Mutating a nanobody against a bacterial HicB-like antitoxin

The target is a bacterial protein containing a HicB-like antitoxin domain, and this sequence may cover just one domain of it: MKRAYPIIIKEEEGDYYVRIPDFNISTQGTDVADAIAMARDAIGLVGIDMQDDKKELPEPYSIKEESEEGDILTLVDVDFTEYRKKNDNRAVKKNLTIPSWLNEEANRAGVNFSRLLQEALMEHLNLR

The starting binder is a nanobody of 120 residues: EVQLVESGGGVVQPGRSLRLSCAASGFVFRVYVMHWVRQAPGKGLEWIGNIYSGGHTHYNPSLKSLVTISRDDSTNTLYLQMNSLRAEDTAIYYCARGTGFSSLEGLDYWGKGTLVTVSS

Backbone model:
Amino acid sequence: MKRAYPIIIKEEEGDYYVRIPDFNISTQGTDVADAIAMARDAIGLVGIDMQDDKKELPEPYSIKEESEEGDILTLVDVDFTEYRKKNDNRAVKKNLTIPSWLNEEANRAGVNFSRLLQEALMEHLNLR
Amino acid sequence: EVQLVESGGGVVQPGRSLRLSCAASGFVFRVYVMHWVRQAPGKGLEWIGNIYSGGHTHYNPSLKSLVTISRDDSTNTLYLQMNSLRAEDTAIYYCARGTGFSSLEGLDYWGKGTLVTVSS
Repeated sequence: MKRAYPIIIKEEEGDYYVRIPDFNISTQGTDVADAIAMARDAIGLVGIDMQDDKKELPEPYSIKEESEEGDILTLVDVDFTEYRKKNDNRAVKKNLTIPSWLNEEANRAGVNFSRLLQEALMEHLNLR
Repeated sequence: EVQLVESGGGVVQPGRSLRLSCAASGFVFRVYVMHWVRQAPGKGLEWIGNIYSGGHTHYNPSLKSLVTISRDDSTNTLYLQMNSLRAEDTAIYYCARGTGFSSLEGLDYWGKGTLVTVSS
């Protein structure tokens, strides 16, 4: 699900501070492009946290906030489905069975089972 | 829900250093601006400084040489390092979550504070 949210960027002394009114959060970046990227990251993370808590996402422009002269006003698009896929770092435990001889060979070779499984899944699902 | 728990306060001798911690839970810590604020006995709130999600810090000019704010997003912990403590640094120290542009405006959740007493 994809939405576009307004953000307000204020430049002060070479730093770029961001307000995201609908989510009532703030972030910052080193330039305008970085500020937009940081805002997208913040919206994505807070949004999936809200969804995990069974809360509805705020509608764009749900909170009115005034900007000041010189502020940069823009929209940032966020794909919450894609963001969730890329940024869900939670590990889950899976119980698996493999032949004993293979387990012995893998252990002898020093295989990291978790890493190898993740790589194989990513390749199978075309998620590189 | 949102919780901020300060620790590391106590009695310390003048001239010593002290590091306070603030453990955060119930929200996505790494995308929020975090603040330290203190209140000396019988006085108003004094803003110490903040730290943005990217690590940029701002400090109260009167305290800038005495304090350092840092964060560890992997443990959801905010830190305040205070050096060369003086009796006037005796206060309750609060961590707070920020949502606005200004130093004290938009602090929506506060910890209960940790008492620091600088005394011989």

The site combines target strands, which carry Asp15, Tyr17, Arg19 and Asn24 through Gly29, with a helical surface running from Asp34 to Asp49. Residues are numbered sequentially along each chain, not by an antibody scheme. All structures and binding effects described here are computed rather than measured.

In the binder's first loop, CDR1, Val28 and Val31 rest on the helical surface around target Leu45, and Arg30 forms a salt bridge with target Asp41. Binder Tyr32 and Val33 lie against target Ile25 and Ser26. CDR2 meets the strands through Tyr52, Ser53, His56 and His58, and CDR3 through Thr99 and Phe101. Each design is made from the best one so far, the incumbent, and compared with it.

H56Y seems to hurt predicted binding. Binder His56 hydrogen-bonds to target Asp15 and Gln28 and leans on the latter. The tyrosine variant cannot be placed reliably on the target, so its contacts are unknown, though the larger ring may fit this polar spot poorly. The starting design remains the incumbent.

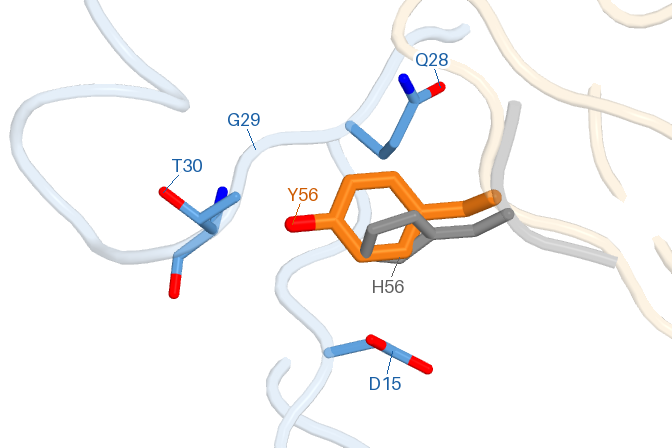
H56Y is shown with the old side chain in gray, the new one in orange, and target Asp15, Gln28, Gly29 and Thr30 in blue. Throughout, dashed lines are the polar contacts of just the one model drawn; some don't hold up in repeat predictions, and the text doesn't count them.

If Y52Q is introduced, binding is predicted to suffer. The ring of binder Tyr52 lies across target Tyr17, Thr27 and Gln28. Glutamine gives no trustworthy model of the complex, so the loss of that flat surface is only a plausible cause. The mutation is dropped.

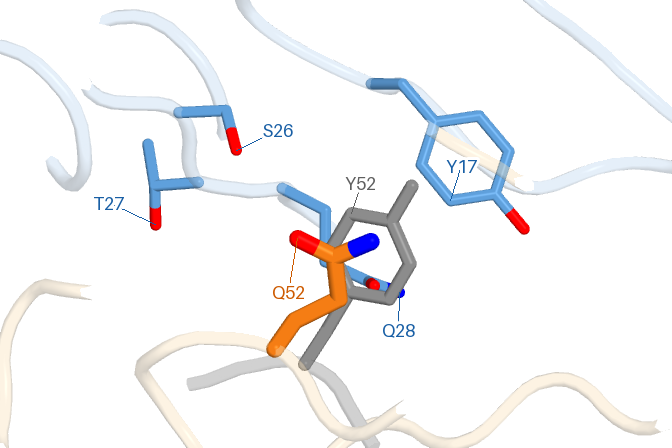
Y52Q is shown beside target Tyr17, Ser26, Thr27 and Gln28.

In the Y52F variant, the modelled interaction with the target is weakened. Phenylalanine keeps the ring that meets target Tyr17, Thr27 and Gln28 and lacks only the hydroxyl, yet the binder's placement is again uncertain. There are no dependable contacts to explain the result, and tyrosine stays.

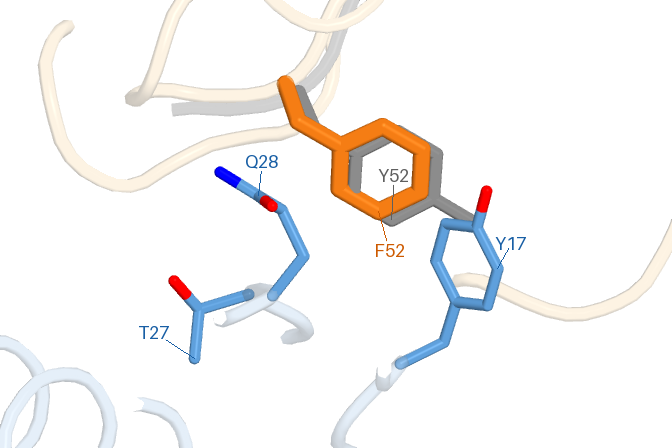
Y52F is laid onto the earlier design's pose, with target Tyr17, Thr27 and Gln28.

G54R seems to help predicted binding greatly. Binder Gly54, in CDR2, has no side chain and no lasting contact with the target. Arginine forms a salt bridge with target Asp34 and lies against Met38, both on the helical surface. Its charged tip suits the acid and its long stem suits the methionine, which probably explains the gain. Elsewhere, binder Tyr32 picks up target Val46, while binder Arg30 loses target Leu45 and binder Phe101 loses target Lys10 and Tyr17. This design becomes the incumbent.

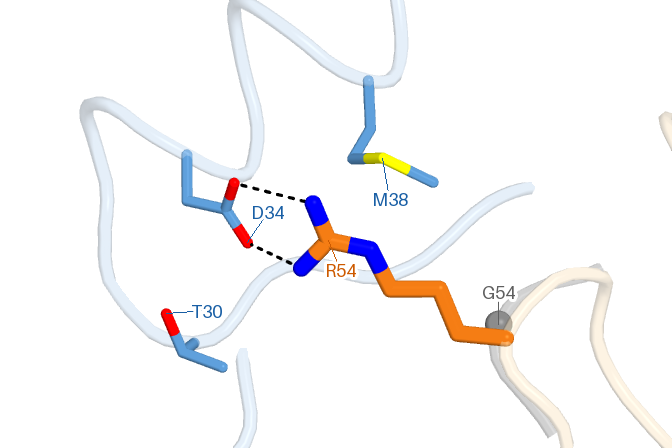
G54R is shown with the old binder laid onto the new pose, near target Thr30, Asp34 and Met38.

With H58F introduced, the computed verdict is a large impairment. Binder His58 both presses against target Tyr17 and hydrogen-bonds to it. Phenylalanine keeps the packing but has no ring nitrogen to make the bond, which suggests that the polar contact matters here. The incumbent keeps histidine.

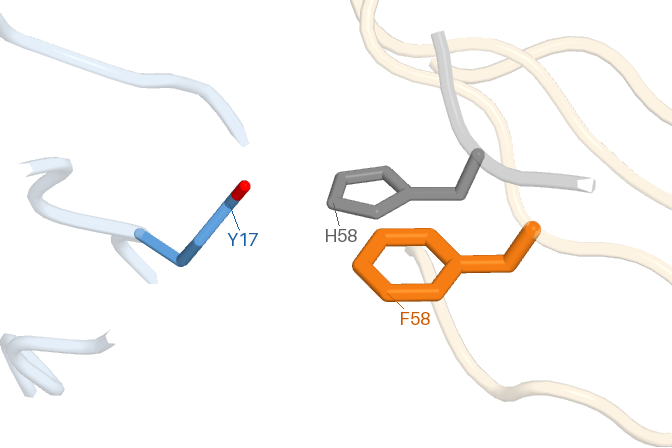
H58F is shown next to target Tyr17.

In the S53P variant, the predicted interaction is strengthened. In the incumbent, binder Ser53 only grazes target Thr27 and Met38, and proline sits just as lightly on target Ser26 and Thr27. Binder Arg30 regains target Leu45, while binder Thr99 loses its packing with target Asn24. These contacts explain little, but proline restricts the backbone and may hold CDR2 in a useful shape. The incumbent is now S53P/G54R.

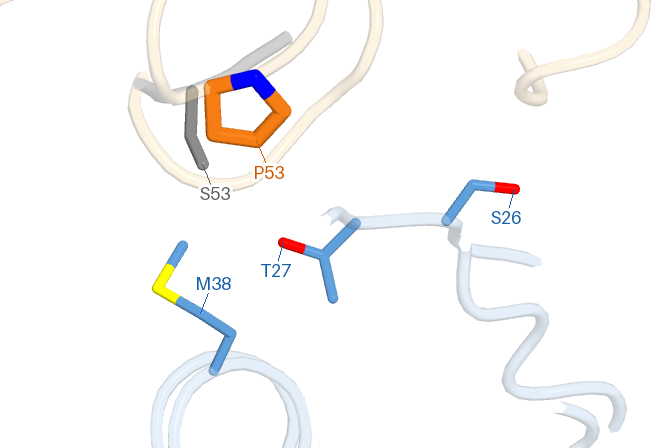
S53P is shown with target Ser26, Thr27 and Met38.

Y52T appears to hurt modelled binding badly. Binder Tyr52 now covers target Tyr17, Ser26, Thr27 and Gln28, whereas the short threonine reaches only Gln28. The binder shifts, and although its Phe101 gains target Arg19, CDR1 gives up contacts: Val28 with target Leu45, Val31 with target Ala42, and the Arg30 salt bridge with target Asp41. The ring may therefore help seat the whole binder. The mutation is discarded.

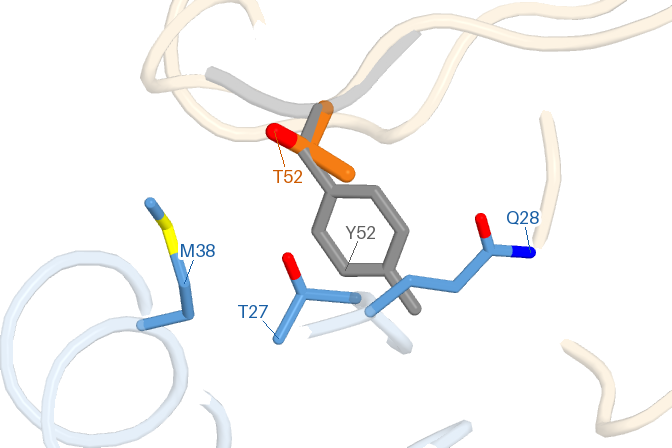
Y52T is shown with the old binder laid onto the new pose, near target Thr27, Gln28 and Met38.

If T99S is introduced, binding is expected to fall sharply. Binder Thr99, in CDR3, brushes target Arg19, Asn24 and Ser26, and serine makes backbone hydrogen bonds to Arg19 and Ser26. Binder Pro53, Arg54 and Phe101 also gain packing on the strands, while binder Val31 loses target Leu45. The contacts do not readily explain so large a drop, a reminder that a busier interface need not be a better one. Threonine is retained.

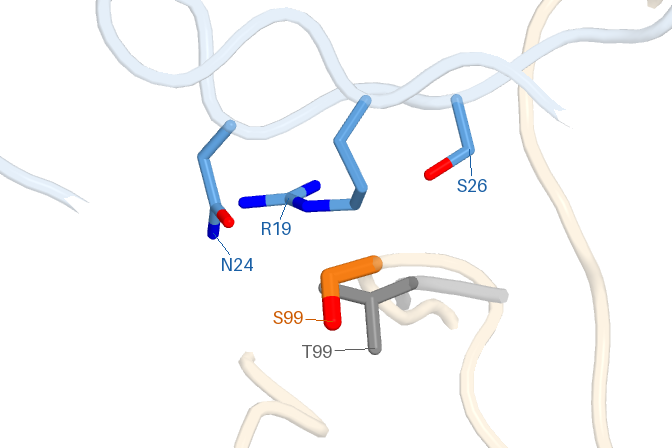
T99S is shown among target Arg19, Asn24 and Ser26.

In the Y52F variant of this incumbent, the predicted interaction is roughly preserved. Phenylalanine still covers target Tyr17, Thr27 and Gln28, though not Ser26. Binder Gly100 loses a backbone hydrogen bond to target Ser26, while binder Thr99 gains such bonds to target Arg19 and Ser26 and settles against Asn24. The same mutation was unfavorable in the starting design, so its effect seems to depend on the surrounding sequence. With no clear gain, the incumbent stands.

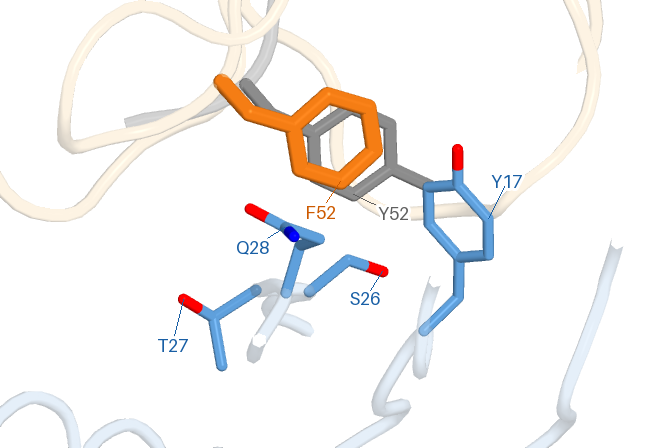
Y52F is shown against target Tyr17, Ser26, Thr27 and Gln28.

Y52L seems to do serious harm to predicted binding. Leucine keeps the contacts with target Tyr17 and Gln28 but loses Ser26 and Thr27, and new CDR3 contacts on the strands do not compensate. Hydrophobicity alone appears insufficient, perhaps because a branched side chain cannot lie across the strands as a flat ring does. Leucine is not carried forward.

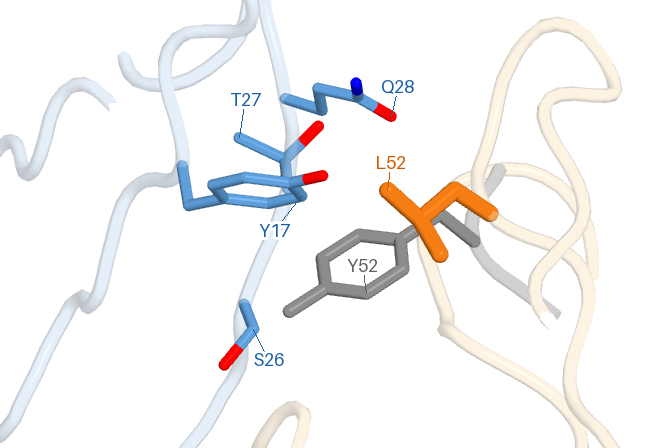
Y52L is shown beside target Tyr17, Ser26, Thr27 and Gln28.

If Y52Q is introduced into this incumbent, the prediction is a severe impairment. Of the tyrosine's partners, glutamine retains only target Gln28. Binder Phe101 gains target Tyr17, but binder Tyr32 loses target Val46, and binder Val33 and Gly100 lose their hold on target Ser26. Glutamine is thus disfavored in both backgrounds, consistent with a need for the ring, and the incumbent is unchanged.

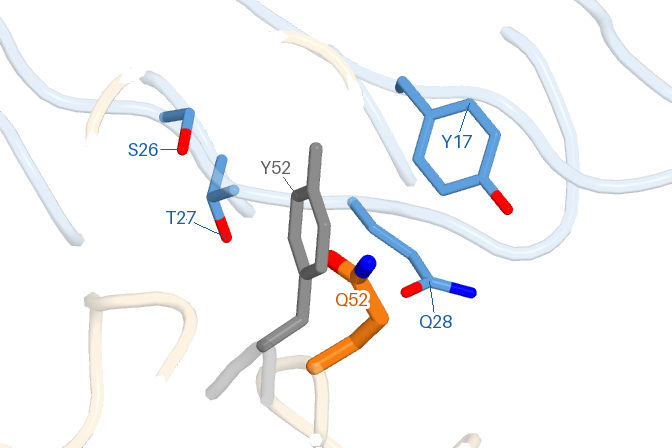
Y52Q is shown with target Tyr17 and Ser26 through Gln28.

In the H56K variant, the computed interaction is stronger. By this point binder His56 merely rests on target Gln28, without its original hydrogen bonds. Lysine keeps that contact, extends along target Tyr17 and Asp15, and forms a salt bridge with Asp15. Binder Thr99 also recovers its packing with target Asn24. A flexible, positively charged side chain probably suits this acidic spot better than histidine or the tyrosine tried earlier. The incumbent becomes S53P/G54R/H56K.

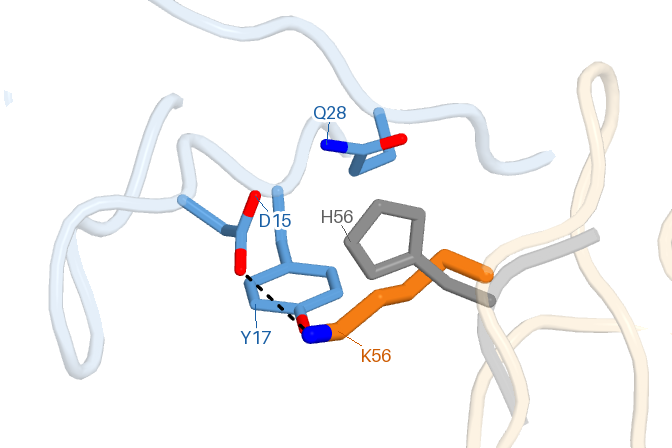
H56K is shown near target Asp15, Tyr17 and Gln28.

P53T looks very damaging to predicted binding. Binder Pro53 makes only glancing contact with target Ser26, Thr27, Gln28 and Met38. Threonine sits against target Thr27 and hydrogen-bonds to it and to the backbone of Gln28. Target Gln28 also gains contact with binder Arg54 and loses it with binder Lys56. The added bonds evidently do not make up for whatever proline supplies, possibly a stiffer loop, so proline stays.

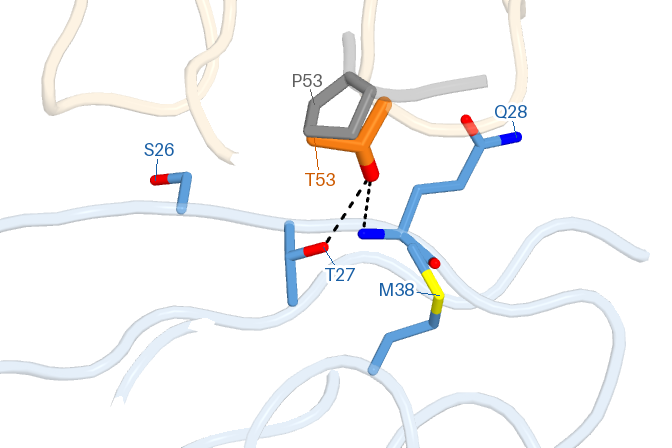
P53T is shown with target Ser26, Thr27, Gln28 and Met38.

If P53S restores the original residue, modelled binding is much worse. Serine skims only target Met38, losing proline's light touch on the strand. Binder Tyr32 loses target Val46, while binder Phe101 gains target Lys10. This reversion shows that proline still matters alongside binder Lys56, again plausibly through loop shape. The incumbent holds.

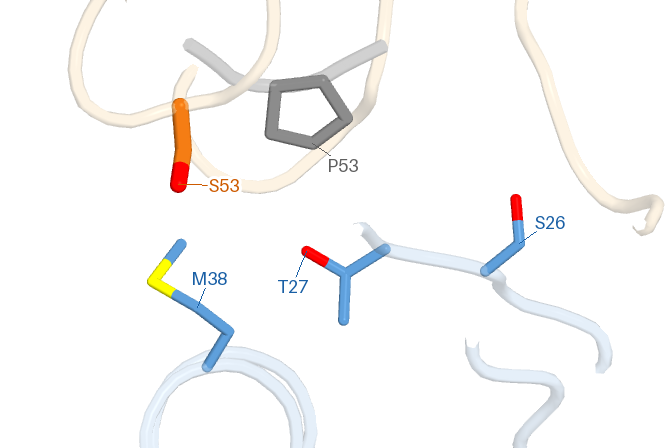
P53S is shown beside target Ser26, Thr27 and Met38.

In the F101Y variant, the predicted interaction is about the same. Binder Phe101, in CDR3, has only a faint contact with target Arg19, and tyrosine adds an equally faint one with target Glu65. The hydroxyl seems to have little to do at this loosely engaged position, and it is not adopted.

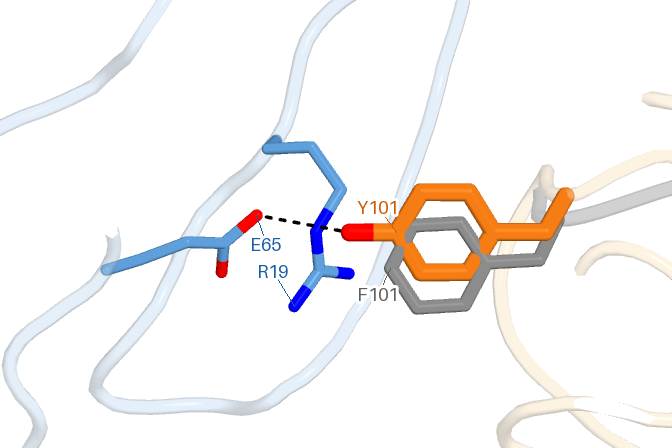
F101Y is shown with target Arg19 and Glu65.

H58W seems to hurt computed binding severely. Like phenylalanine, tryptophan lies against target Tyr17 without the hydrogen bond that binder His58 makes. It does have a ring nitrogen, but one that can only donate a hydrogen bond and may be poorly placed to do so. Histidine is kept.

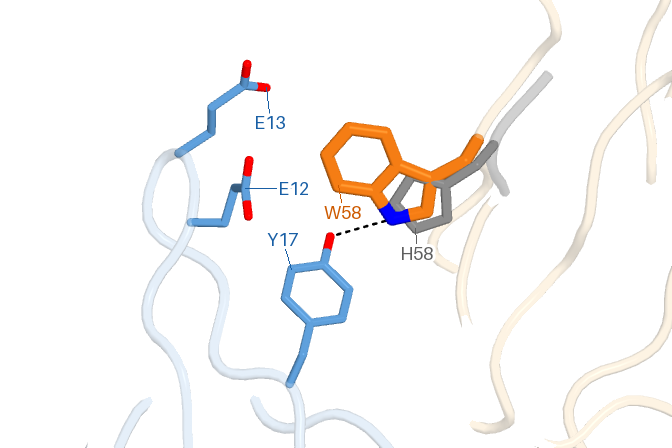
H58W is shown near target Glu12, Glu13 and Tyr17.

If R54Y is introduced, a large loss of binding is predicted. Tyrosine preserves the contact of binder Arg54 with target Met38 but cannot form its salt bridge with target Asp34. Binder Thr99 gains packing with target Arg19, which does not rescue the design. The comparison suggests that charge supplies much of arginine's benefit, and arginine stays.

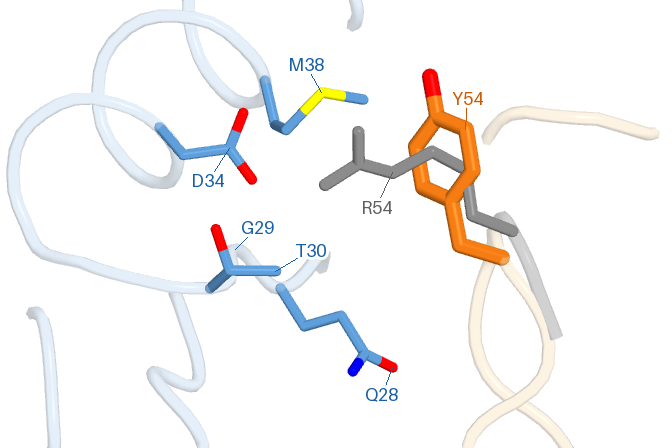
R54Y is shown with target Gln28, Thr30, Asp34 and Met38.

The best design overall is S53P/G54R/H56K. It is predicted to bind far better than the starting nanobody, and its interface is modelled with confidence.

Its sequence is: EVQLVESGGGVVQPGRSLRLSCAASGFVFRVYVMHWVRQAPGKGLEWIGNIYPRGKTHYNPSLKSLVTISRDDSTNTLYLQMNSLRAEDTAIYYCARGTGFSSLEGLDYWGKGTLVTVSS

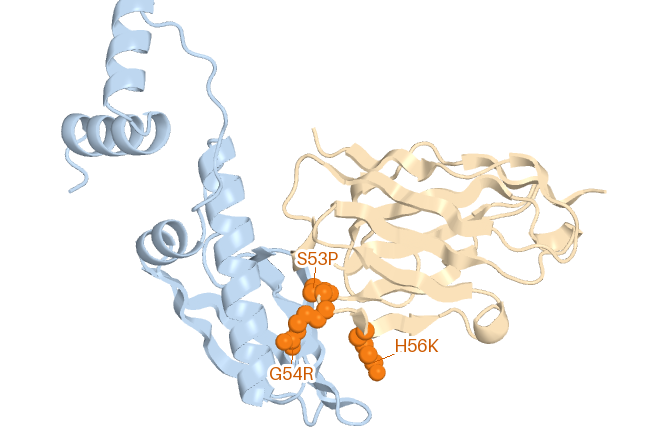
The whole final complex is shown with the target in pale blue, the binder in pale orange, and the side chains that differ from the start as orange spheres.

Against this target, the predictions favor a binder whose CDR2 brings long, positively charged side chains to the acidic residues, with Arg54 at target Asp34 and Lys56 at target Asp15. They also favor an aromatic ring at binder position 52 across target Tyr17, Thr27 and Gln28, with tyrosine the safer choice. Proline is preferred at 53, probably for loop shape, and histidine at 58, probably for its hydrogen bond to target Tyr17. In CDR3, threonine is preferred to serine at 99, while 101 accepts phenylalanine or tyrosine. CDR1 supplies hydrophobic packing around target Ile25, Ala42, Leu45 and Val46 and a salt bridge to target Asp41, although no mutation tests it.

In the binder, the predictions argue against threonine, leucine or glutamine at 52, serine or threonine at 53, tyrosine at 54 or 56, and rings at 58 that keep the packing but give up the hydrogen bond.